A nanobody against the ferredoxin subunit of toluene monooxygenase

The target was the ferredoxin subunit of a toluene monooxygenase system from Pseudomonadota.

Target sequence: MFTKVCDESEPREGKYEVVAVNRTLMLVVWPSGGRPRAFQGMCPHAREPLADARFDGRTLTCAHHDWEFDSDGGCIKGKRCTLAEYPLKIENGEVLIDTDGVSANYLS

Starting nanobody, numbered sequentially along the chain: EVQLVESGGGVVQPGGSLRLSCAASGFTLSKYIMYWYRQAAGIERELIASIFPRGFKFYVKSVKGRFTISRDNSENTMYLQMNSLRAEDTGLYYCAKDEIPDDVDSDGGDDGYLYWGQGTLVTVSS

The two are predicted to dock like this:
Amino acid sequence: MFTKVCDESEPREGKYEVVAVNRTLMLVVWPSGGRPRAFQGMCPHAREPLADARFDGRTLTCAHHDWEFDSDGGCIKGKRCTLAEYPLKIENGEVLIDTDGVSANYLS
Amino acid sequence: EVQLVESGGGVVQPGGSLRLSCAASGFTLSKYIMYWYRQAAGIERELIASIFPRGFKFYVKSVKGRFTISRDNSENTMYLQMNSLRAEDTGLYYCAKDEIPDDVDSDGGDDGYLYWGQGTLVTVSS
Repeated sequence: MFTKVCDESEPREGKYEVVAVNRTLMLVVWPSGGRPRAFQGMCPHAREPLADARFDGRTLTCAHHDWEFDSDGGCIKGKRCTLAEYPLKIENGEVLIDTDGVSANYLS
Repeated sequence: EVQLVESGGGVVQPGGSLRLSCAASGFTLSKYIMYWYRQAAGIERELIASIFPRGFKFYVKSVKGRFTISRDNSENTMYLQMNSLRAEDTGLYYCAKDEIPDDVDSDGGDDGYLYWGQGTLVTVSS
């Protein structure tokens, strides 16, 4: 089910926003030259939020362990992993995310 | 046995402040993600703030900048400082404990159980 997480004016190109649906933290990431996409807001390494990550418009860098993720959510510095992606749509001035059937990725 | 006891609710005028407490027993509060929820009449409970074991704090937009979540680990107690209160902040406030501690692997969704306190009532009225 798609749920409103913010107004369409809040995400900005080259930046990310921290949003939630209930307890599910997510990042709405808008890479430079790309489109807004929703990724898991928790680091795959542990139950640590990515909400204080650095983002230069291309690469997310985790503040705690300096893991890096590309604009598709792939880990490019750290262990092999990907950030889970949630369906996102923009409708009637709202950013909507569907968290059903998608679970965050964690290293086992 | 896990127990969460909220206190500190009351009646306050718009613009006022309240501090809520959540006294925890039966577990170490700092090892779990802890939450504050609120419930206005006729509405489902809504998450308003979270504190993570390593100290990261999340706030929904409607309270960010006005509310502060914190904890005192020596007292095993979590707090919610509520400033600049508005009429729409009226409701029953609950603390909640995530089922899974930070030292085990888990998925990050809302598919685990929460343990709840009884709630404390906050009324903001002019």

All structures and binding outcomes were predictions from modelled interfaces, and none was measured.

The first step made two mutations in the binder's CDR3, D98→Q and L114→E. D98 had formed salt bridges with target R23 and R47, and L114 had rested against R23. Carrying both, the binder was predicted to bind worse than the starting design, which remained the incumbent. No reliable pose emerged. Losing a charge partner or a nonpolar neighbor for the arginines may have been responsible.

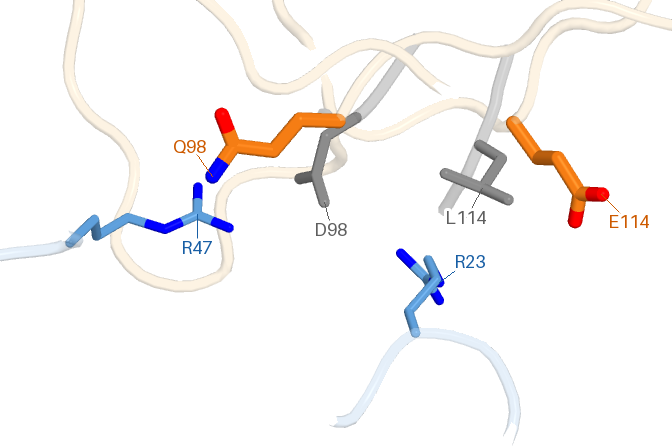
D98→Q and L114→E laid onto the earlier pose near target R23 and R47, with old side chains gray, new ones orange and target residues blue. Dashes in these pictures mark polar contacts in a single prediction; the description keeps to bonds found in a majority of the models.

The second step combined F52→L in CDR2 with Y113→F in CDR3. F52 had lain against target L25, M42 and P49, while Y113 had only grazed R23. Relative to the incumbent, the pair was expected to bind far worse. The variant could not be placed with confidence. Leucine may have covered the nonpolar patch less well than a ring, although neither mutation was tested alone.

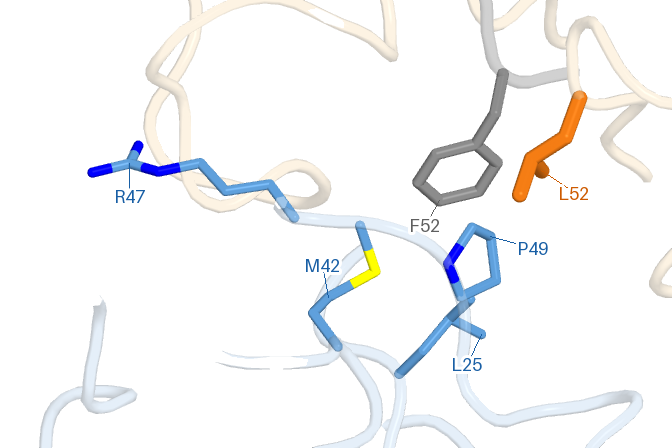
F52→L beside target L25, M42, R47 and P49.

Next came R54→Y in CDR2 and G108→I in CDR3. R54 had packed against target E48 and formed a salt bridge with it, and G108 had brushed R23. Together the mutations weakened the predicted association. The new pose was uncertain, but tyrosine cannot supply a positive charge to a glutamate, which offered one plausible cause.

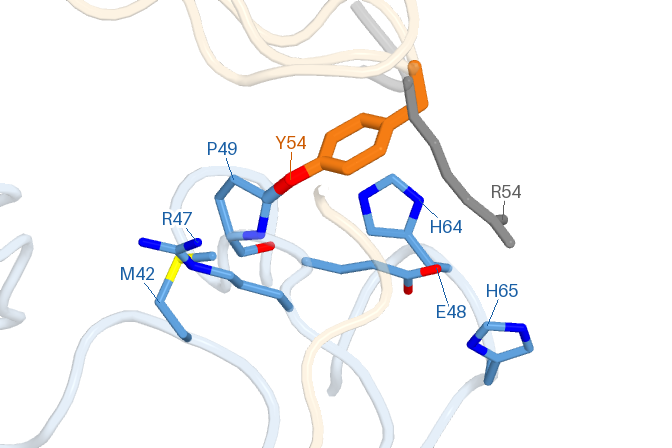
R54→Y near target R47, E48, H64 and H65.

The fourth step paired F56→L in CDR2 with G112→T in CDR3. F56 had covered target P49 and A51, and the backbone of G112 had hydrogen-bonded to R23. The computed verdict on binding was a large decline, with no dependable pose. Either the lost ring or a branched residue in place of a flexible glycine could have spoiled the fit.

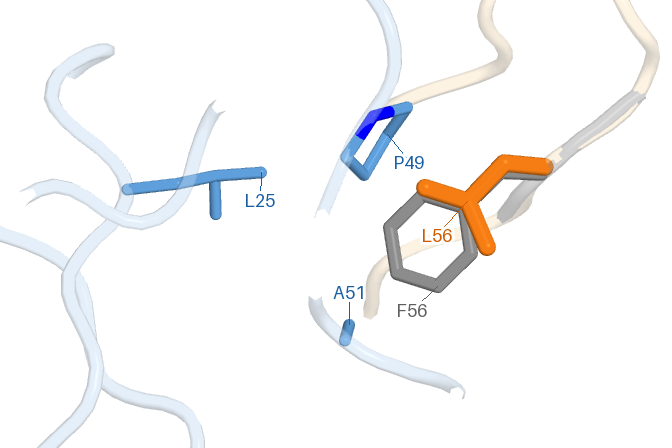
F56→L laid onto the earlier pose, with target L25, P49 and A51.

The fifth step made F52→Y alone, at the CDR2 position facing target L25, M42 and P49. With this mutation, the binder was predicted to bind better, and it became the incumbent. Tyrosine kept the same partners, and binder F56 now also reached target L25. The hydroxyl made no evident hydrogen bond, so the gain may have come from subtly better seating of the CDR2 rings.

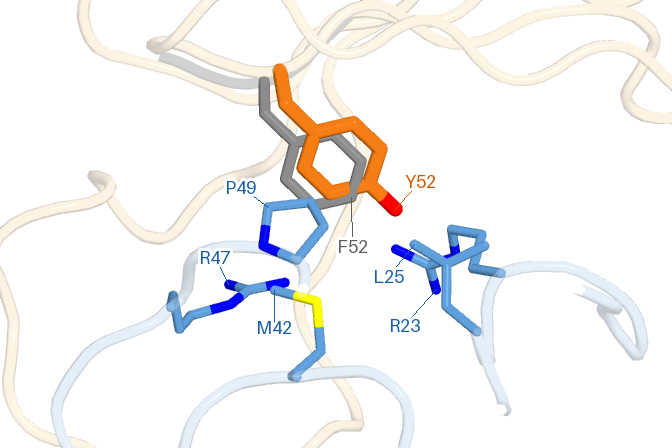
F52→Y among target R23, L25, M42, R47 and P49.

The sixth step, Y52→R, replaced that tyrosine on target L25, M42 and P49. Against the incumbent, the variant was expected to bind worse. Arginine retained only M42, and the pose shifted. Among other changes, binder D105 gained a salt bridge to target R47, while binder K61 lost one to target D7. A flexible, charged side chain probably suited this nonpolar patch poorly.

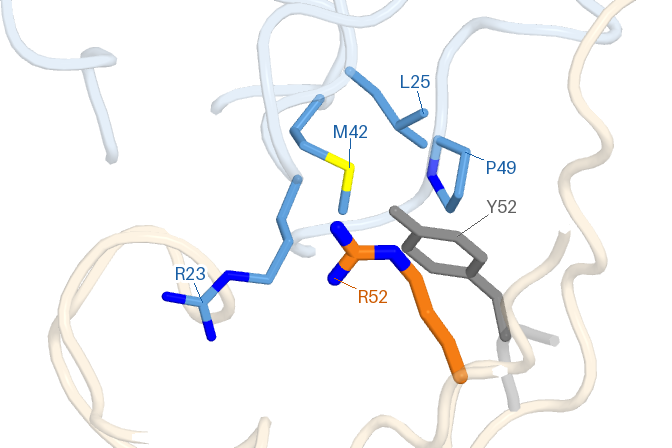
Y52→R with target R23, L25, M42 and P49.

The seventh step joined Y52→I, over the same patch, to I100→M in CDR3, where the isoleucine had leaned on target R47. The mutations greatly weakened the modelled association and left no trustworthy pose. The share owed to I100→M was unknown, but the result agreed with the leucine and arginine variants in suggesting that position 52 needed an aromatic ring.

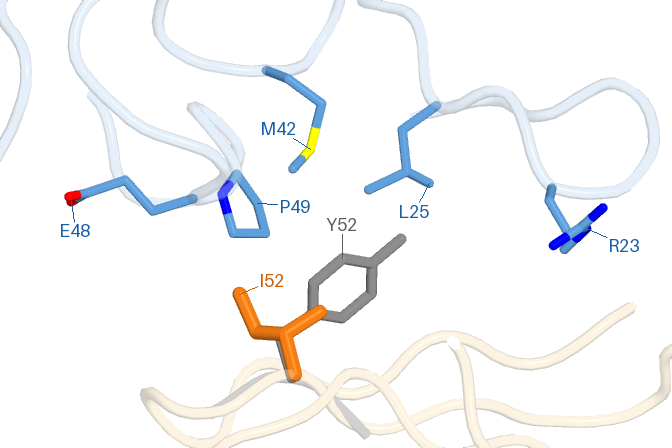
Y52→I laid onto the earlier pose, near target L25, M42 and P49.

The eighth step changed CDR3 with D98→S and D102→L. In the incumbent, D98 had held a salt bridge to target R23, and D102 had skimmed A46 and R47. Predicted binding held about steady, and neither mutation was kept. S98 had no stable target contact, L102 only grazed R47, and binder D110 gained a backbone hydrogen bond to R23. The salt bridge thus appeared dispensable, or else its loss was offset.

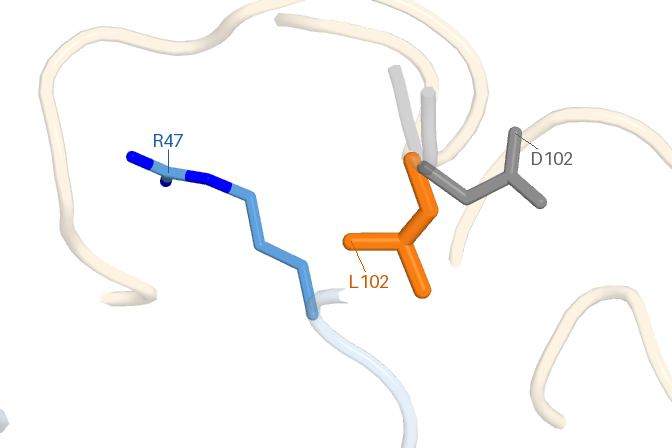
D102→L beside target R47.

The ninth step introduced D105→I and D111→Y, replacing CDR3 aspartates that had made no lasting contact with the target. Carrying the pair, the binder was predicted to bind better and took over as incumbent. I105 lay against target Y106. Y111 packed against target R23 and T24 and hydrogen-bonded to the backbone of R23 and L25, while binder D110 gained a backbone hydrogen bond to target R47. Exchanging idle charges for side chains able to bury surface probably helped, though the credit could not be divided.

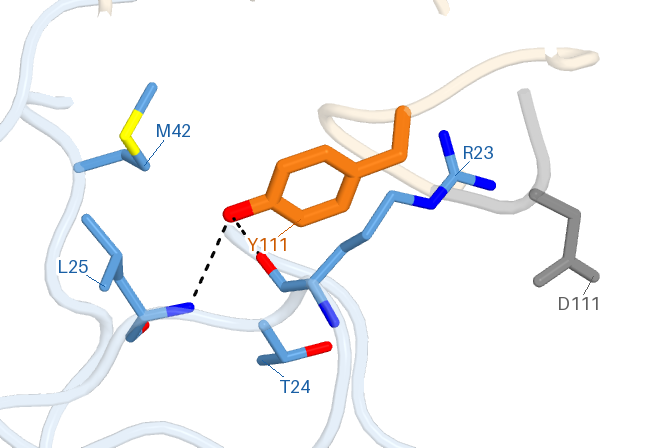
D111→Y with target R23, T24, L25 and M42, the old binder laid onto the new pose.

The tenth step made D102→A and D103→S in the same loop. D102 had lightly touched target R47, and D103 had lacked a steady partner. Relative to the incumbent, this variant was expected to bind better, and both mutations were carried forward. The new residues merely brushed R47, but their neighbors rearranged. Binder I105 gained packing and a backbone hydrogen bond with R47, and binder D107 bonded to the backbone of target Y106. Binder I100 and D110 gave up contacts with R47, as did framework L47 with target R23. Small neutral residues may have let the loop settle differently.

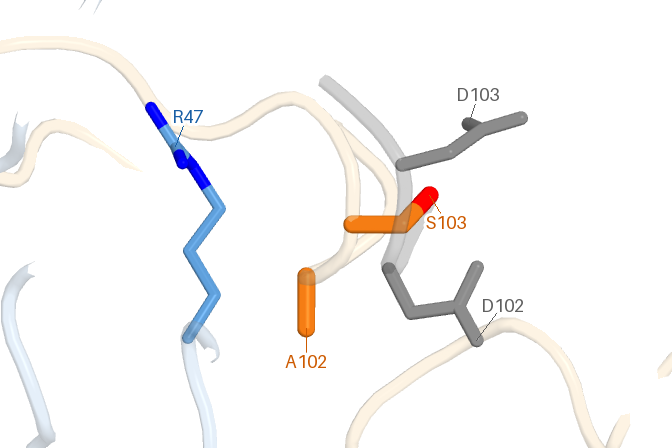
D102→A and D103→S beside target R47.

The eleventh step brought I105→Q and G109→L into CDR3. I105 had packed against target R47 and Y106, with its backbone bonded to R47, whereas G109 had scarcely met A104 and Y106. The pair sharply weakened the computed association. Q105 made only glancing contact with target H45 and L107, as did L109 with R47 and Y106. Binder D107 and G108 lost their hydrogen bonds to the target backbone. The loop had plausibly lost a hydrophobic anchor, a glycine needed for its shape, or both.

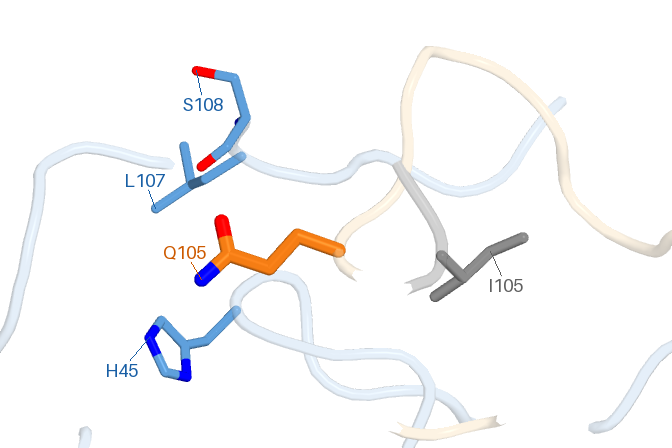
I105→Q with target H45, L107 and S108, the old binder laid onto the new pose.

The twelfth step was F58→L in CDR2, where the ring had spread over the target's strand residues V18, V19, A20 and L25. The predicted verdict was essentially unchanged binding, and the incumbent kept its phenylalanine. Leucine only just reached V18, A20 and L25. The contacts did not explain why such thinning cost so little.

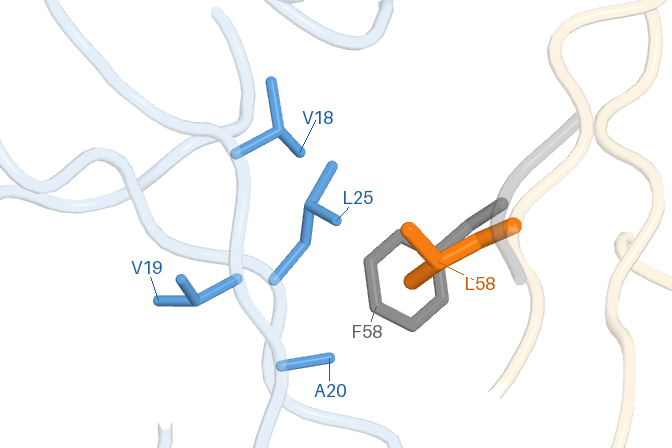
F58→L over target V18, V19, A20 and L25.

The thirteenth step combined Y35→L in CDR1 with F56→W in CDR2. Y35 had rested on target R23, and F56 on V18, L25, P49 and A51. With these mutations, the binder was predicted to bind far worse than the incumbent. Both new residues kept the old partners, and the gains included a hydrogen bond from W56 to target D52. However, binder F58 lost target V19, and binder I105 lost its hold on target R47. A bulkier ring or a smaller neighbor for R23 may have disturbed the fit elsewhere.

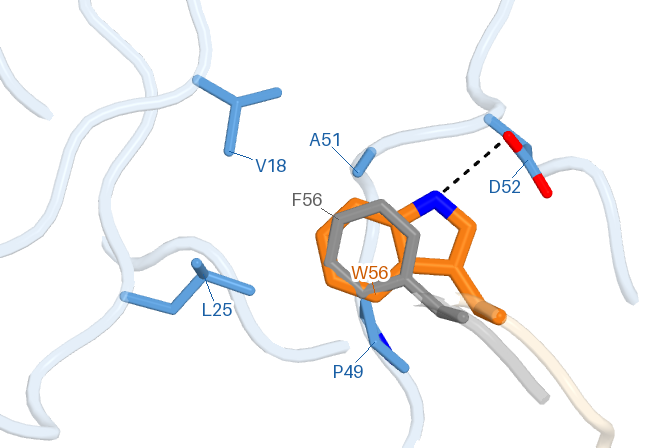
F56→W among target V18, L25, P49, A51 and D52.

The fourteenth step made F58→V in CDR2 and S103→T in CDR3. F58 had covered target V18, V19, A20 and L25, and binder S103 had grazed target R47. Compared with the incumbent, the variant was expected to bind far worse. V58 reached only L25, and T103 had no steady partner. Binder Y52 came away from L25, and binder I105 and D107 lost their hydrogen bonds to the target. Since leucine had been tolerated, valine was perhaps too short, although threonine could also have unsettled CDR3.

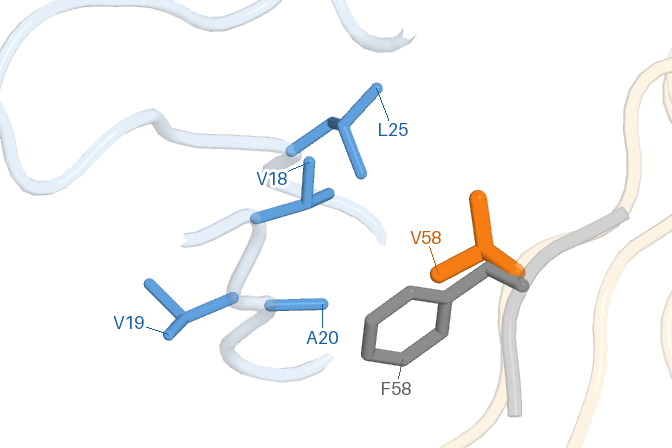
F58→V over target V18, V19, A20 and L25.

The fifteenth step, D107→P, replaced the CDR3 aspartate that had hydrogen-bonded to the backbone of target Y106. Relative to the incumbent, it weakened the predicted association. Proline only skimmed target A104 and Y106, while binder I105 parted from target R47 and binder Y52 from target L25. Its ring could not form the same hydrogen bond and may also have constrained the loop.

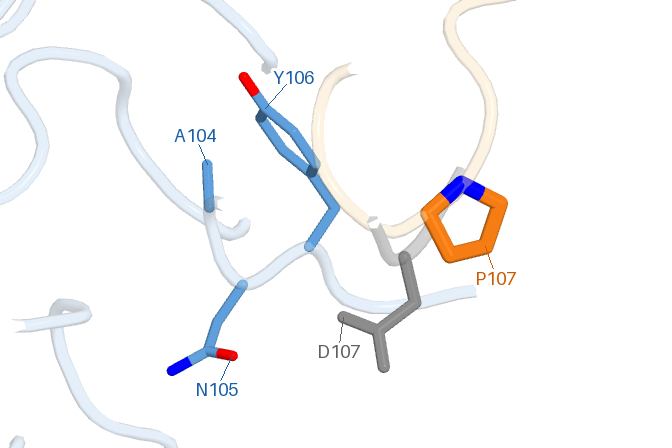
D107→P beside target A104, N105 and Y106.

The sixteenth step, D107→W, replaced the same aspartate at the backbone of target Y106. The modelled verdict was worse binding than the incumbent's. Tryptophan packed against Y106 and binder R54 gained a hydrogen bond to target H64, but the aspartate's bond was gone, as was the backbone pairing of binder G108 with target A104. Taken with the proline result, this suggested that a small hydrogen-bond acceptor mattered more here than added surface.

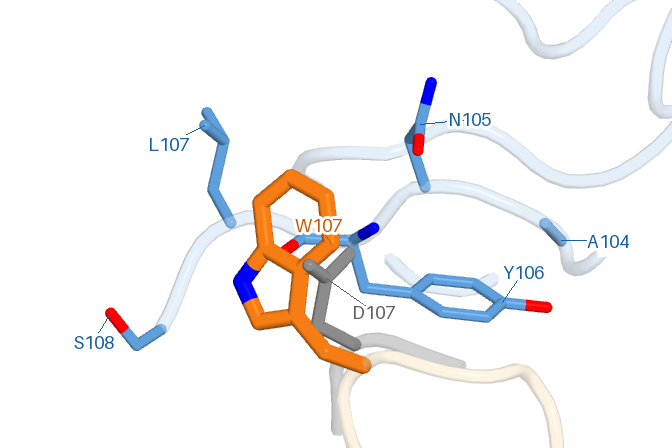
D107→W beside target A104, N105, Y106, L107 and S108.

The best design overall was the incumbent from the tenth step, carrying F52→Y, D102→A, D103→S, D105→I and D111→Y. Its interface was modelled with confidence, and it was predicted to bind far better than the start.

Final sequence: EVQLVESGGGVVQPGGSLRLSCAASGFTLSKYIMYWYRQAAGIERELIASIYPRGFKFYVKSVKGRFTISRDNSENTMYLQMNSLRAEDTGLYYCAKDEIPASVISDGGDYGYLYWGQGTLVTVSS

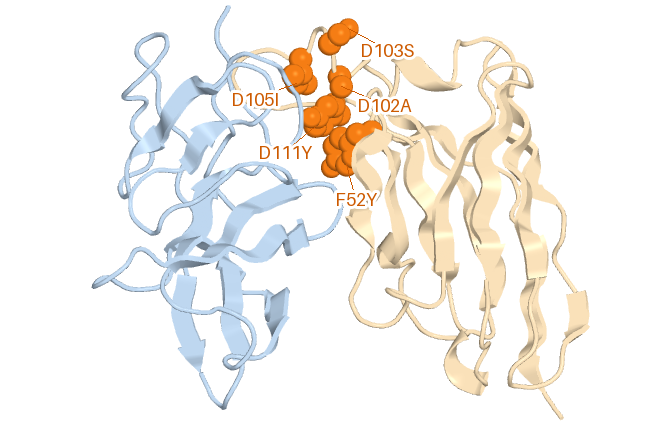
The whole final complex, with the target pale blue, the binder pale orange and the side chains that differ from the start as orange spheres.

The predictions favored a binder whose CDR2 covered the target's nonpolar surface. Position 52 did best with an aromatic ring, preferably tyrosine, over target L25, M42 and P49. Binder F56 extended that cover, and position 58 accepted phenylalanine or leucine. Around this core, binder R54 paired with target E48, and framework K61 with target D7 and E10. Binder Y35, D98, G112 and L114 surrounded target R23, though the charge at 98 appeared negotiable.

In CDR3, the predictions favored small neutral residues at 102 and 103, isoleucine at 105 together with tyrosine at 111, and an aspartate retained at 107 to bond with the backbone of target Y106. They argued against arginine at 52 and against proline or tryptophan at 107. Paired mutations gave less certain warnings against aliphatic residues at 52, resizing F56, valine at 58, glutamine at 105, removing the charge of R54, and replacing the binder's glycines at 108, 109 and 112.